Target, a flavodoxin domain-containing protein from Lactococcus lactis (possibly one domain of it): MRTLIAYAGKTGNTAKCARKLAIHLNQVTLVDLNAEVVNPKDFDAVIVASPVYSHKFERSVGSFLKKYQEILQTKPFAAFVTMVEYDSFTKVIKKEIAEPLRKKAVAIANFGGEVNNSTPFN

Starting binder, a 64-residue minibinder: MRRRFIFNLRLPVRTDDGIRVLARALRLYRDGRSPEDIARYIERQRREIAREIVRRGEEDYRRR

Folding the sequences together gives this model.
């Protein structure tokens, strides 16, 4: 099963989570939507991932969801966010992922913000 | 009535448990498990992860 993980952010926590998730799955293609264009029709399953700031997905992720909403509804779909404002999770998901797609999702998760008590640098 | 798959982790979360749960949910879906079975699995795991986060926080506070 060919799986697309389409995320935003090259070096951030979302990218790190996407890479970790890919290790647990087979036949994964990782795409940073800020850097590359991808058509989800070429994949059997799709995962989207975004950080959330000011209650919004990254623009590239939001645009991807809007552009491909119909195709995504025909495939296994999952999503995750990396957001620190946990109480807003459901509101953000309802706003940013259209109801037909949201209802079909296998899972929608918040992996939280990165906290590292021993931060090596920046 | 359909269940929604919502998975929310609190800070401070190392996301390894959440990633494992999401990966397992996707594998269960690939293997033909029903949406209801997958939802029950996710909810059980969410509760266990949330309990662990709260328990760890309380222990860290007491030890300071």
């Amino acid at each position: 099963m060919r799986t697309l993980i389409a995320y935003a952010g090259k070096t951030g926590n979302t990218a790190k989570c996407a890479r970790k998730l890919a290790i647990h799955l087979n036949q994964v293609t990782l795409v940073d939507l800020n850097a590359e264009v991808v058509n989800p029709k070429d994949f059997d399953a799709v995962i989207v991932a975004s950080p959330v700031y000011s209650h919004k997905f990254e623009r590239s992720v939001g645009s991807f969801l809007k552009k491909y909403q119909e195709i995504l509804q025909t495939k296994p779909f999952a999503a995750f966010v990396t957001m620190v404002e946990y109480d807003s999770f459901t509101k953000v998901i309802k706003k940013e992922i259209a109801e037909p797609l949201r209802k079909k999702a296998v899972a929608i998760a918040n992996f939280g913000g990165e906290v590292n008590n021993s931060t090596p640098f920046n | 009535m359909r269940r929604r798959f919502i998975f929310n982790l609190r800070l401070p979360v190392r996301t390894d448990d959440g990633i494992r749960v999401l990966a397992r949910a996707l594998r269960l879906y690939r293997d033909g498990r029903s949406p209801e079975d997958i939802a029950r699995y996710i909810e059980r795991q969410r509760r266990e992860i949330a309990r662990e986060i709260v328990r760890r926080g309380e222990e860290d506070y007491r030890r300071r």

The site spans target strands carrying Phe80 and Ala107 to Asn110, flanked by helices bearing Lys20, Leu21, His24, Tyr86 and Phe89. The binder's N-terminal loop pairs with the strand at Ile108 and Asn110, while its first helix lies across a largely hydrophobic surface. All structures and binding effects here are computed, not measured, and may be mistaken. Below, changed residues belong to the binder, and the partners they touch belong to the target.

The first mutant is Phe5→Leu. Phe5 rests against Ala105, Val106 and Ala107, and its backbone hydrogen-bonds to Ile108. The variant is predicted to bind about as tightly as the starting design, which remains the running best. Leucine keeps only the Val106 contact, suggesting that the ring contributes little.

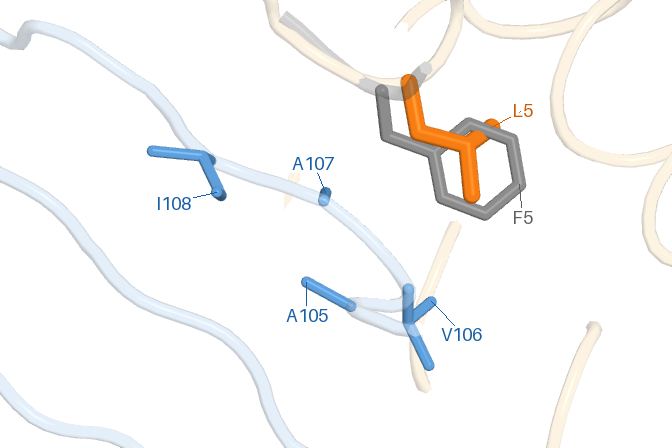
Phe5→Leu, with the old side chain in gray, the new one in orange and target residues Ala105 to Ile108 in blue. Each close-up shows one of several predicted models, with close polar atoms joined by dashes; the description keeps to bonds found in a majority of the models.

Asn8→Ala, Arg14→Phe and Asp16→Pro come together. Asn8 hydrogen-bonds to the Tyr86 backbone and touches Phe89, Arg14 has no regular partner, and Asp16 forms a salt bridge with Lys20. The set makes predicted binding weaker. The mutant cannot be placed reliably; removing two polar links and putting proline in a helix are both plausible causes.

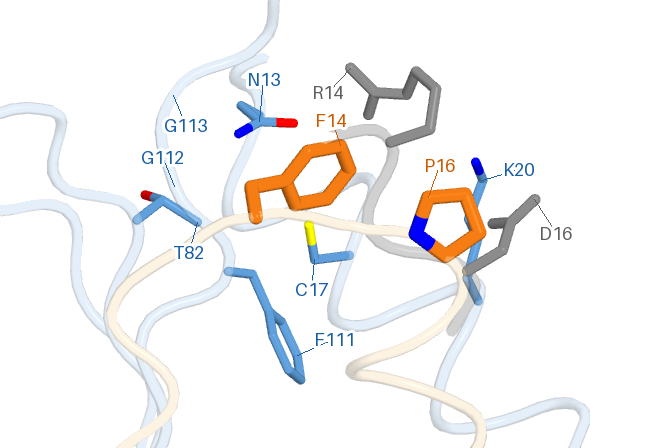
Arg14→Phe and Asp16→Pro, laid onto the earlier design's pose, near target Cys17, Lys20 and Phe111.

Arg27→Thr replaces a residue that hydrogen-bonds to the His24 backbone. In silico, this should leave affinity about the same, and it is not kept. Threonine loses the bond, while binder Leu26 gains Ala78 and binder Phe5 loses several contacts. The arginine's bond appears dispensable here.

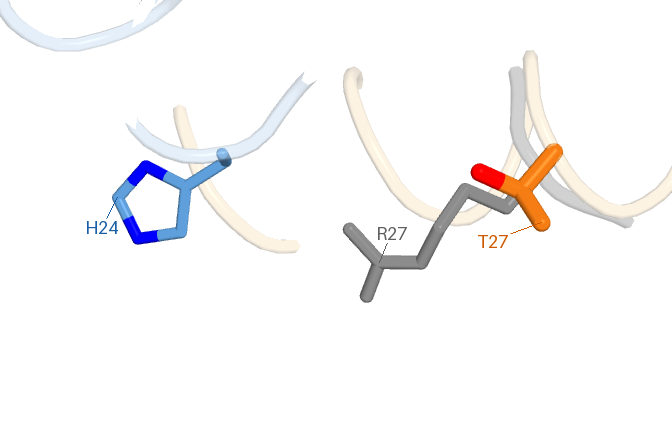
Arg27→Thr beside target His24.

Next are Arg14→Ile, Ala23→Gln and Ala25→Ile. Arg14 lacks a consistent contact, Ala23 sits against His24, and Ala25 grazes Val106. The prediction: a worse binder. Its position on the target is uncertain, though enlarging two alanines that face the target could crowd the helix.

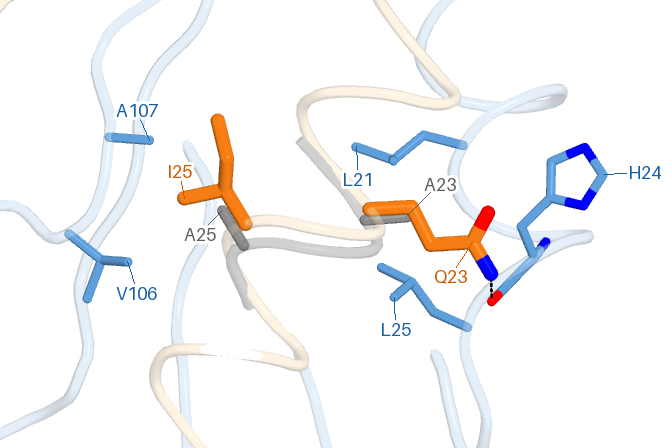
Ala23→Gln and Ala25→Ile with target Leu21, His24, Leu25 and Val106.

Phe7→Tyr is paired with Ala23→Ile. Phe7 touches Ala109 and makes backbone hydrogen bonds to Ile108 and Asn110, while Ala23 meets His24. Binding is expected to decrease relative to the running best. No dependable arrangement emerges, so either the added hydroxyl or the bulk at position 23 could be responsible.

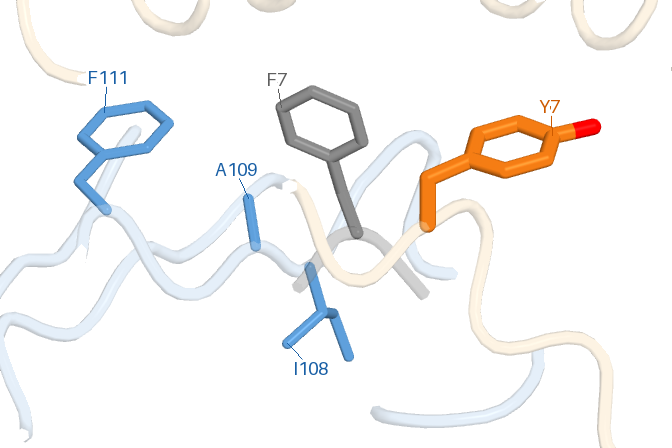
Phe7→Tyr with target Ile108, Ala109 and Phe111.

Another mutant combines Arg4→Glu, Ala23→Val and Ile42→Val. Arg4 lies against Lys103, Ala23 against His24, and Ile42 just reaches Val106 and Ala107. With these applied, modelled binding is reduced. The complex is too uncertain to read contacts from, but this is another loss involving a larger residue 23.

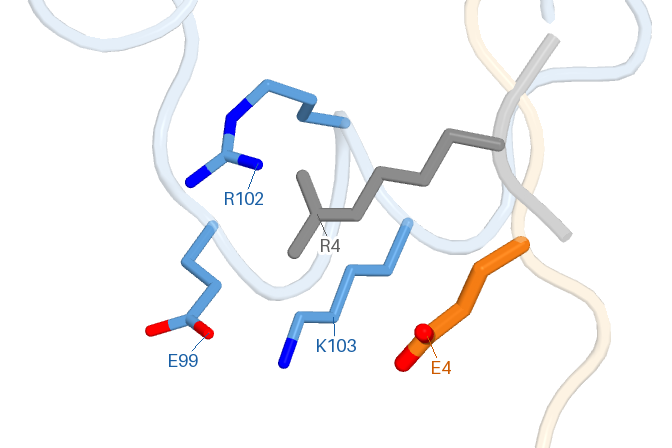
Arg4→Glu near target Glu99, Arg102 and Lys103.

Phe5→Lys comes with Gly18→Leu. Phe5 covers Ala105 to Ala107, and Gly18 only brushes Phe111. This variant is predicted to bind more tightly and becomes the running best. Lys5 retains the backbone bond to Ile108 and adds hydrogen bonds to the backbones of Arg102, Lys103 and Ala105, while Leu18 settles against Phe111. A lysine amine suits the free carbonyls at a helix end, and leucine fills space that glycine leaves empty, so either or both may help.

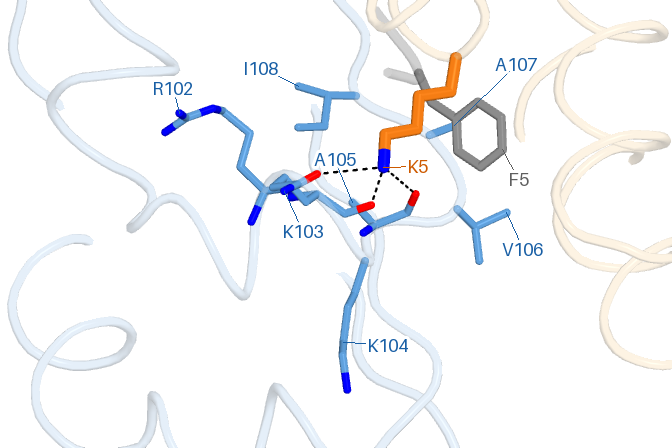
Phe5→Lys with target residues Arg102 to Ile108.

Ala23→Ser adds a hydroxyl to the methyl group facing His24. The change makes computed binding weaker. Ser23 touches Leu25 instead, and binder Thr15 loses its hold on Phe111, including a hydrogen bond. Even a small polar addition seems to shift the helix.

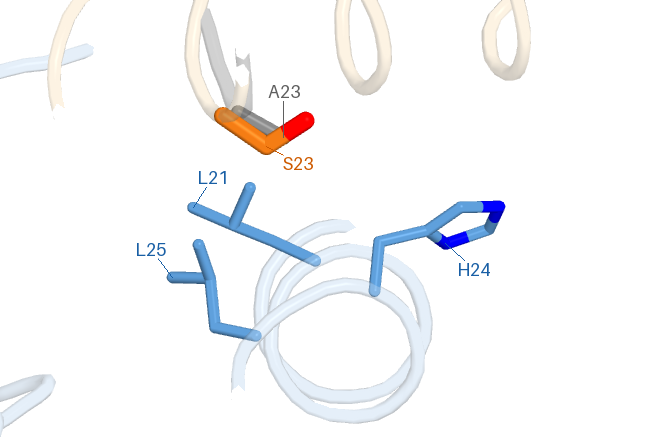
Ala23→Ser with target Leu21, His24 and Leu25.

Leu22→Asn, Tyr29→Ser and Arg30→Ile all alter the first helix. Leu22 contacts Leu21, Phe80 and Phe111, Tyr29 covers Pro76 and Val106, and Arg30 touches the target's Met1. In silico, the combination should lower affinity. Asn22 keeps only Phe111 and Ser29 only Val106, although Ile30 adds Ala45 and Pro76. Polar replacements probably cover this greasy surface poorly.

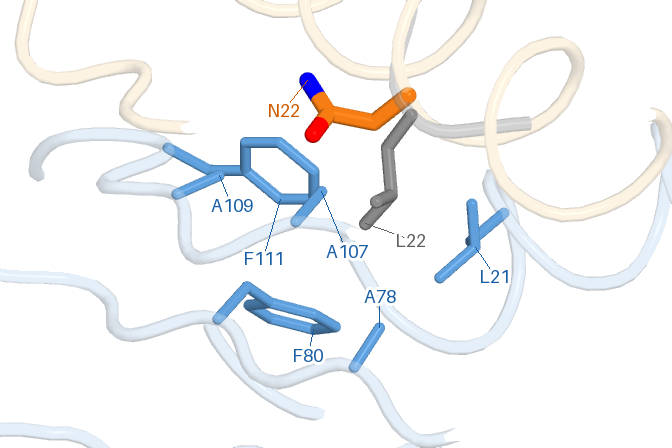
Leu22→Asn with target Leu21, Phe80 and Phe111.

Ala23→Met puts a long, flexible side chain where alanine meets His24. The prediction: a much worse binder. No trustworthy binding mode is found. Methionine is hydrophobic and comfortable in helices, so lack of room is the likely problem.

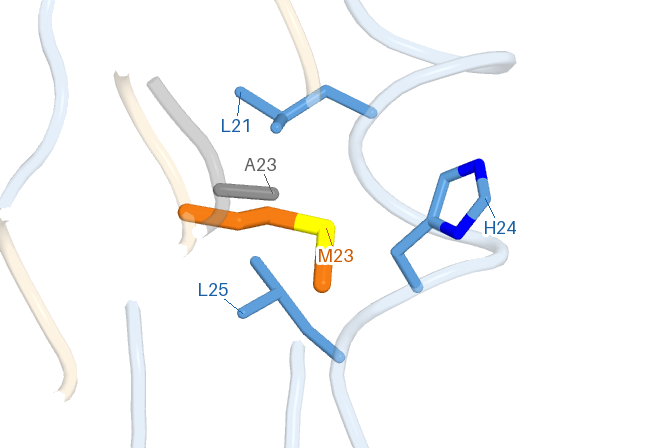
Ala23→Met with target Leu21, His24 and Leu25.

Phe7→Val, Leu18→Phe and Tyr29→Met alter the residues touching Ala109, Phe111 and the Pro76/Val106 patch, respectively. Binding is expected to fall far below the running best. With three hydrophobic contacts reshaped at once and the placement unresolved, the cause cannot be singled out.

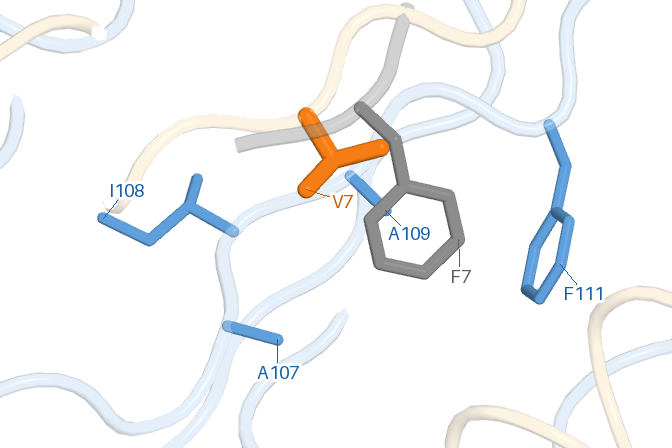
Phe7→Val with target Ala107, Ile108, Ala109 and Phe111.

Leu22→Phe enlarges the residue lying among Leu21, Phe80 and Phe111. With it applied, predicted binding is enhanced, and this becomes the running best. The ring keeps those partners and also reaches Ala78, Ala79, Ala107 and Ala109. These small alanines apparently form the floor of a pocket that leucine only partly fills.

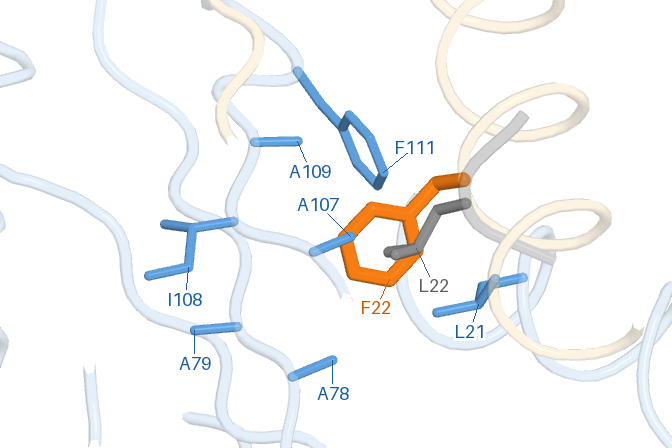
Leu22→Phe with target Leu21, Ala78, Ala79, Ala107, Ala109 and Phe111.

Leu11→Met is joined by Ile19→Leu. Leu11 has no lasting contact in the running best, whereas Ile19 touches Cys17, Lys20, Leu21 and Phe111. The variant is predicted to bind less tightly. Met11 finds no partner, Leu19 loses Cys17, and binder Thr15 loses its hydrogen bond to Phe111. Isoleucine's shape may fit better, though the changes are not separated.

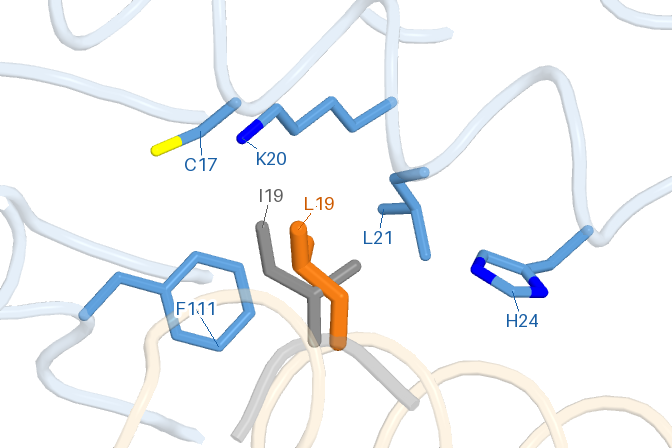
Ile19→Leu with target Cys17, Lys20, Leu21 and Phe111.

In Ala23→Arg with Arg56→Leu, the alanine faces His24 and the old arginine, in the second helix, has no regular partner. The pair makes modelled binding much weaker. Arg23 still touches His24 and Leu56 stays unengaged, but binder Leu26 loses Leu25 and Ile47, and binder Arg27 loses its hydrogen bond. Bulk at position 23 plausibly pries up the next helical turn.

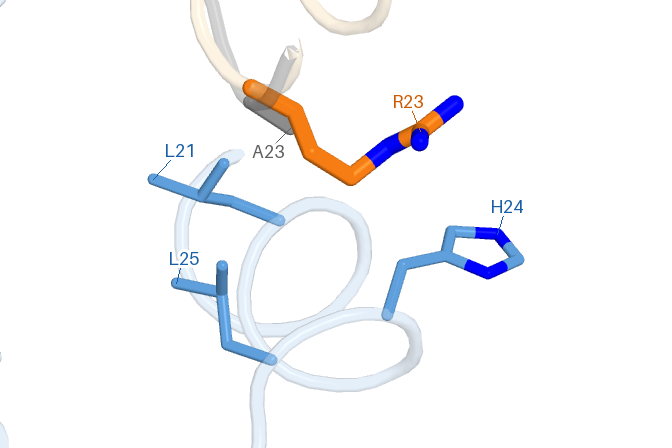
Ala23→Arg with target Leu21, His24 and Leu25.

Phe7→Leu changes the residue that touches Ala109 and pairs with the target strand. In silico, it should raise affinity, and it is carried into the running best. Leu7 keeps the Ala109 contact and the backbone bonds to Ile108 and Asn110, while binder Lys5 loses Val106. The contacts do not explain the gain.

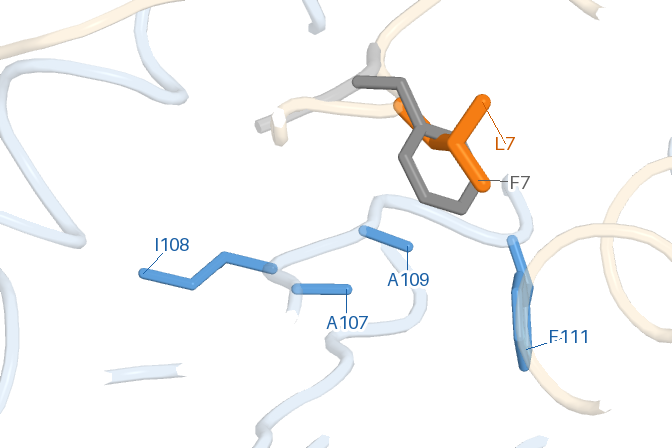
Phe7→Leu with target Ala107, Ile108, Ala109 and Phe111.

Met1→Phe accompanies Ile19→Met. The binder's Met1 touches Thr90 and Arg102, and Ile19 sits among Cys17, Lys20, Leu21 and Phe111. The prediction: a worse binder. Phe1 keeps only Arg102, while Met19 retains all its partners and adds His24. Further contacts appear elsewhere, so the loss has no clear structural explanation.

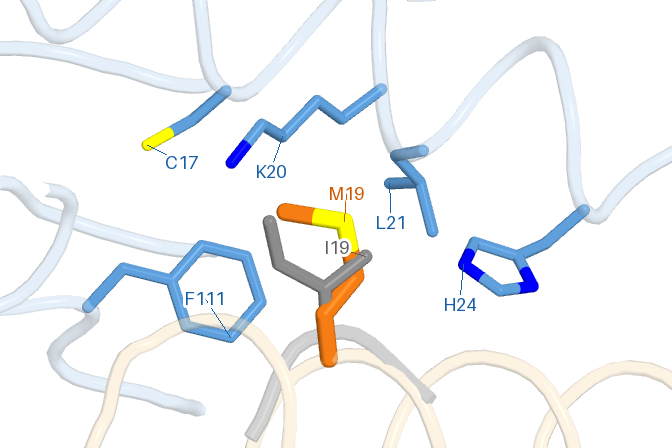
Ile19→Met with target Cys17, Lys20, Leu21, His24 and Phe111.

Leu7→Ile, Ala23→Glu and Ala25→Ser affect the strand-pairing residue over Ala109, the contact with His24 and a glancing contact with Val106. Binding is expected to decrease relative to the running best. Ile7 keeps the same partners, Ser25 stays marginal, and Glu23 adds Leu21. Binder Leu26 again loses Leu25 and binder Arg27 its hydrogen bond, which points toward crowding at position 23.

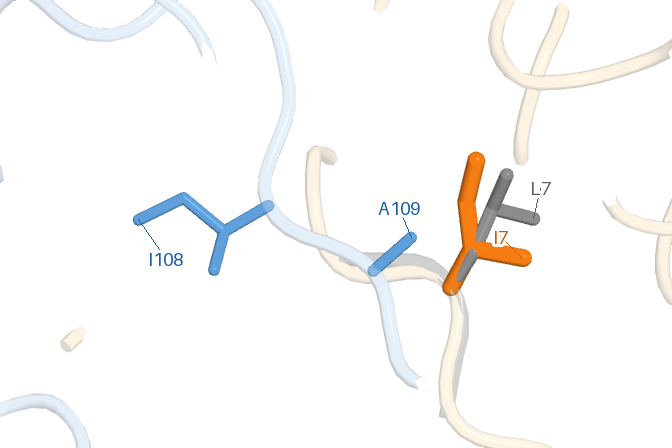
Leu7→Ile with target Ile108 and Ala109.

Ile6→Glu, Asn8→Gln and Pro35→Leu come as a set. Ile6 touches Phe89 and Ile108, Asn8 touches Phe89 and hydrogen-bonds to Asn110 and the Tyr86 backbone, and Pro35 makes no consistent contact. With these applied, predicted binding is enhanced, and all are kept. Glu6 stays on Phe89, gives up Ile108 and hydrogen-bonds to Thr90. Gln8 preserves its bonds and also lies against Tyr86, and Leu35 brings the second helix onto Lys104 and Val106. Better polar reach and added hydrophobic cover may both contribute.

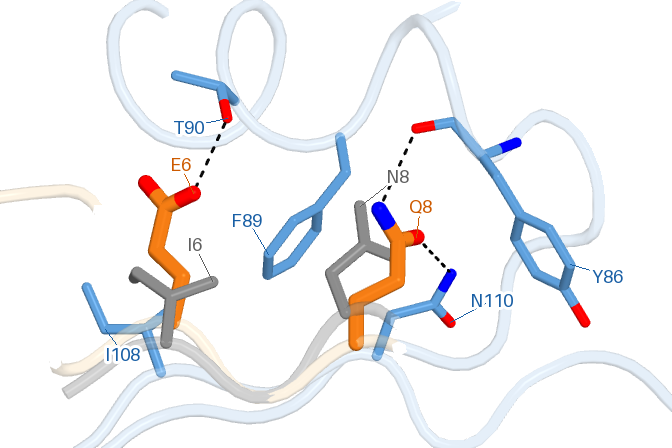
Asn8→Gln and Ile6→Glu with target Tyr86, Phe89, Thr90, Ile108 and Asn110.

The best design overall carries Phe5→Lys, Ile6→Glu, Phe7→Leu, Asn8→Gln, Gly18→Leu, Leu22→Phe and Pro35→Leu. It is predicted to bind far better than the start, with a confidently modelled interface.

Final binder: MRRRKELQLRLPVRTDDLIRVFARALRLYRDGRSLEDIARYIERQRREIAREIVRRGEEDYRRR

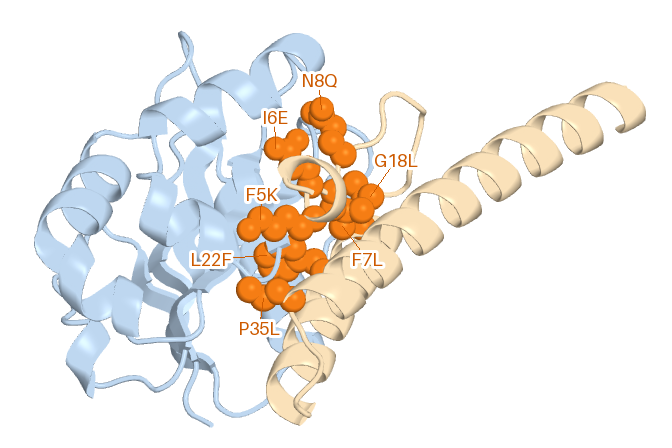
The whole final complex, with the target in pale blue, the binder in pale orange and side chains that differ from the start as orange spheres.

Against this target, the predictions favor a loop that pairs its backbone with target Ile108 and Asn110, next to a helix that fills the hydrophobic surface. The clearest preferences, each shown by a single change, are phenylalanine at binder position 22, leucine over phenylalanine at 7, and alanine at 23. Binder Leu18, Ile19, Leu26, Tyr29 and Leu35 supply the surrounding hydrophobic cover, from target Phe111 to Val106. At the rim, the favored design uses long polar side chains: Lys5 for the target carbonyls around Arg102, Glu6 for Thr90 and Gln8 for Tyr86 and Asn110. These three, like Leu18 and Leu35, are supported only in combination.

The predictions argue most firmly against anything larger or more polar than alanine at binder position 23, opposite target His24. More tentatively, they disfavor replacing Ile19 or placing polar residues at 22 and 29. Extra contacts alone do not ensure better predicted binding.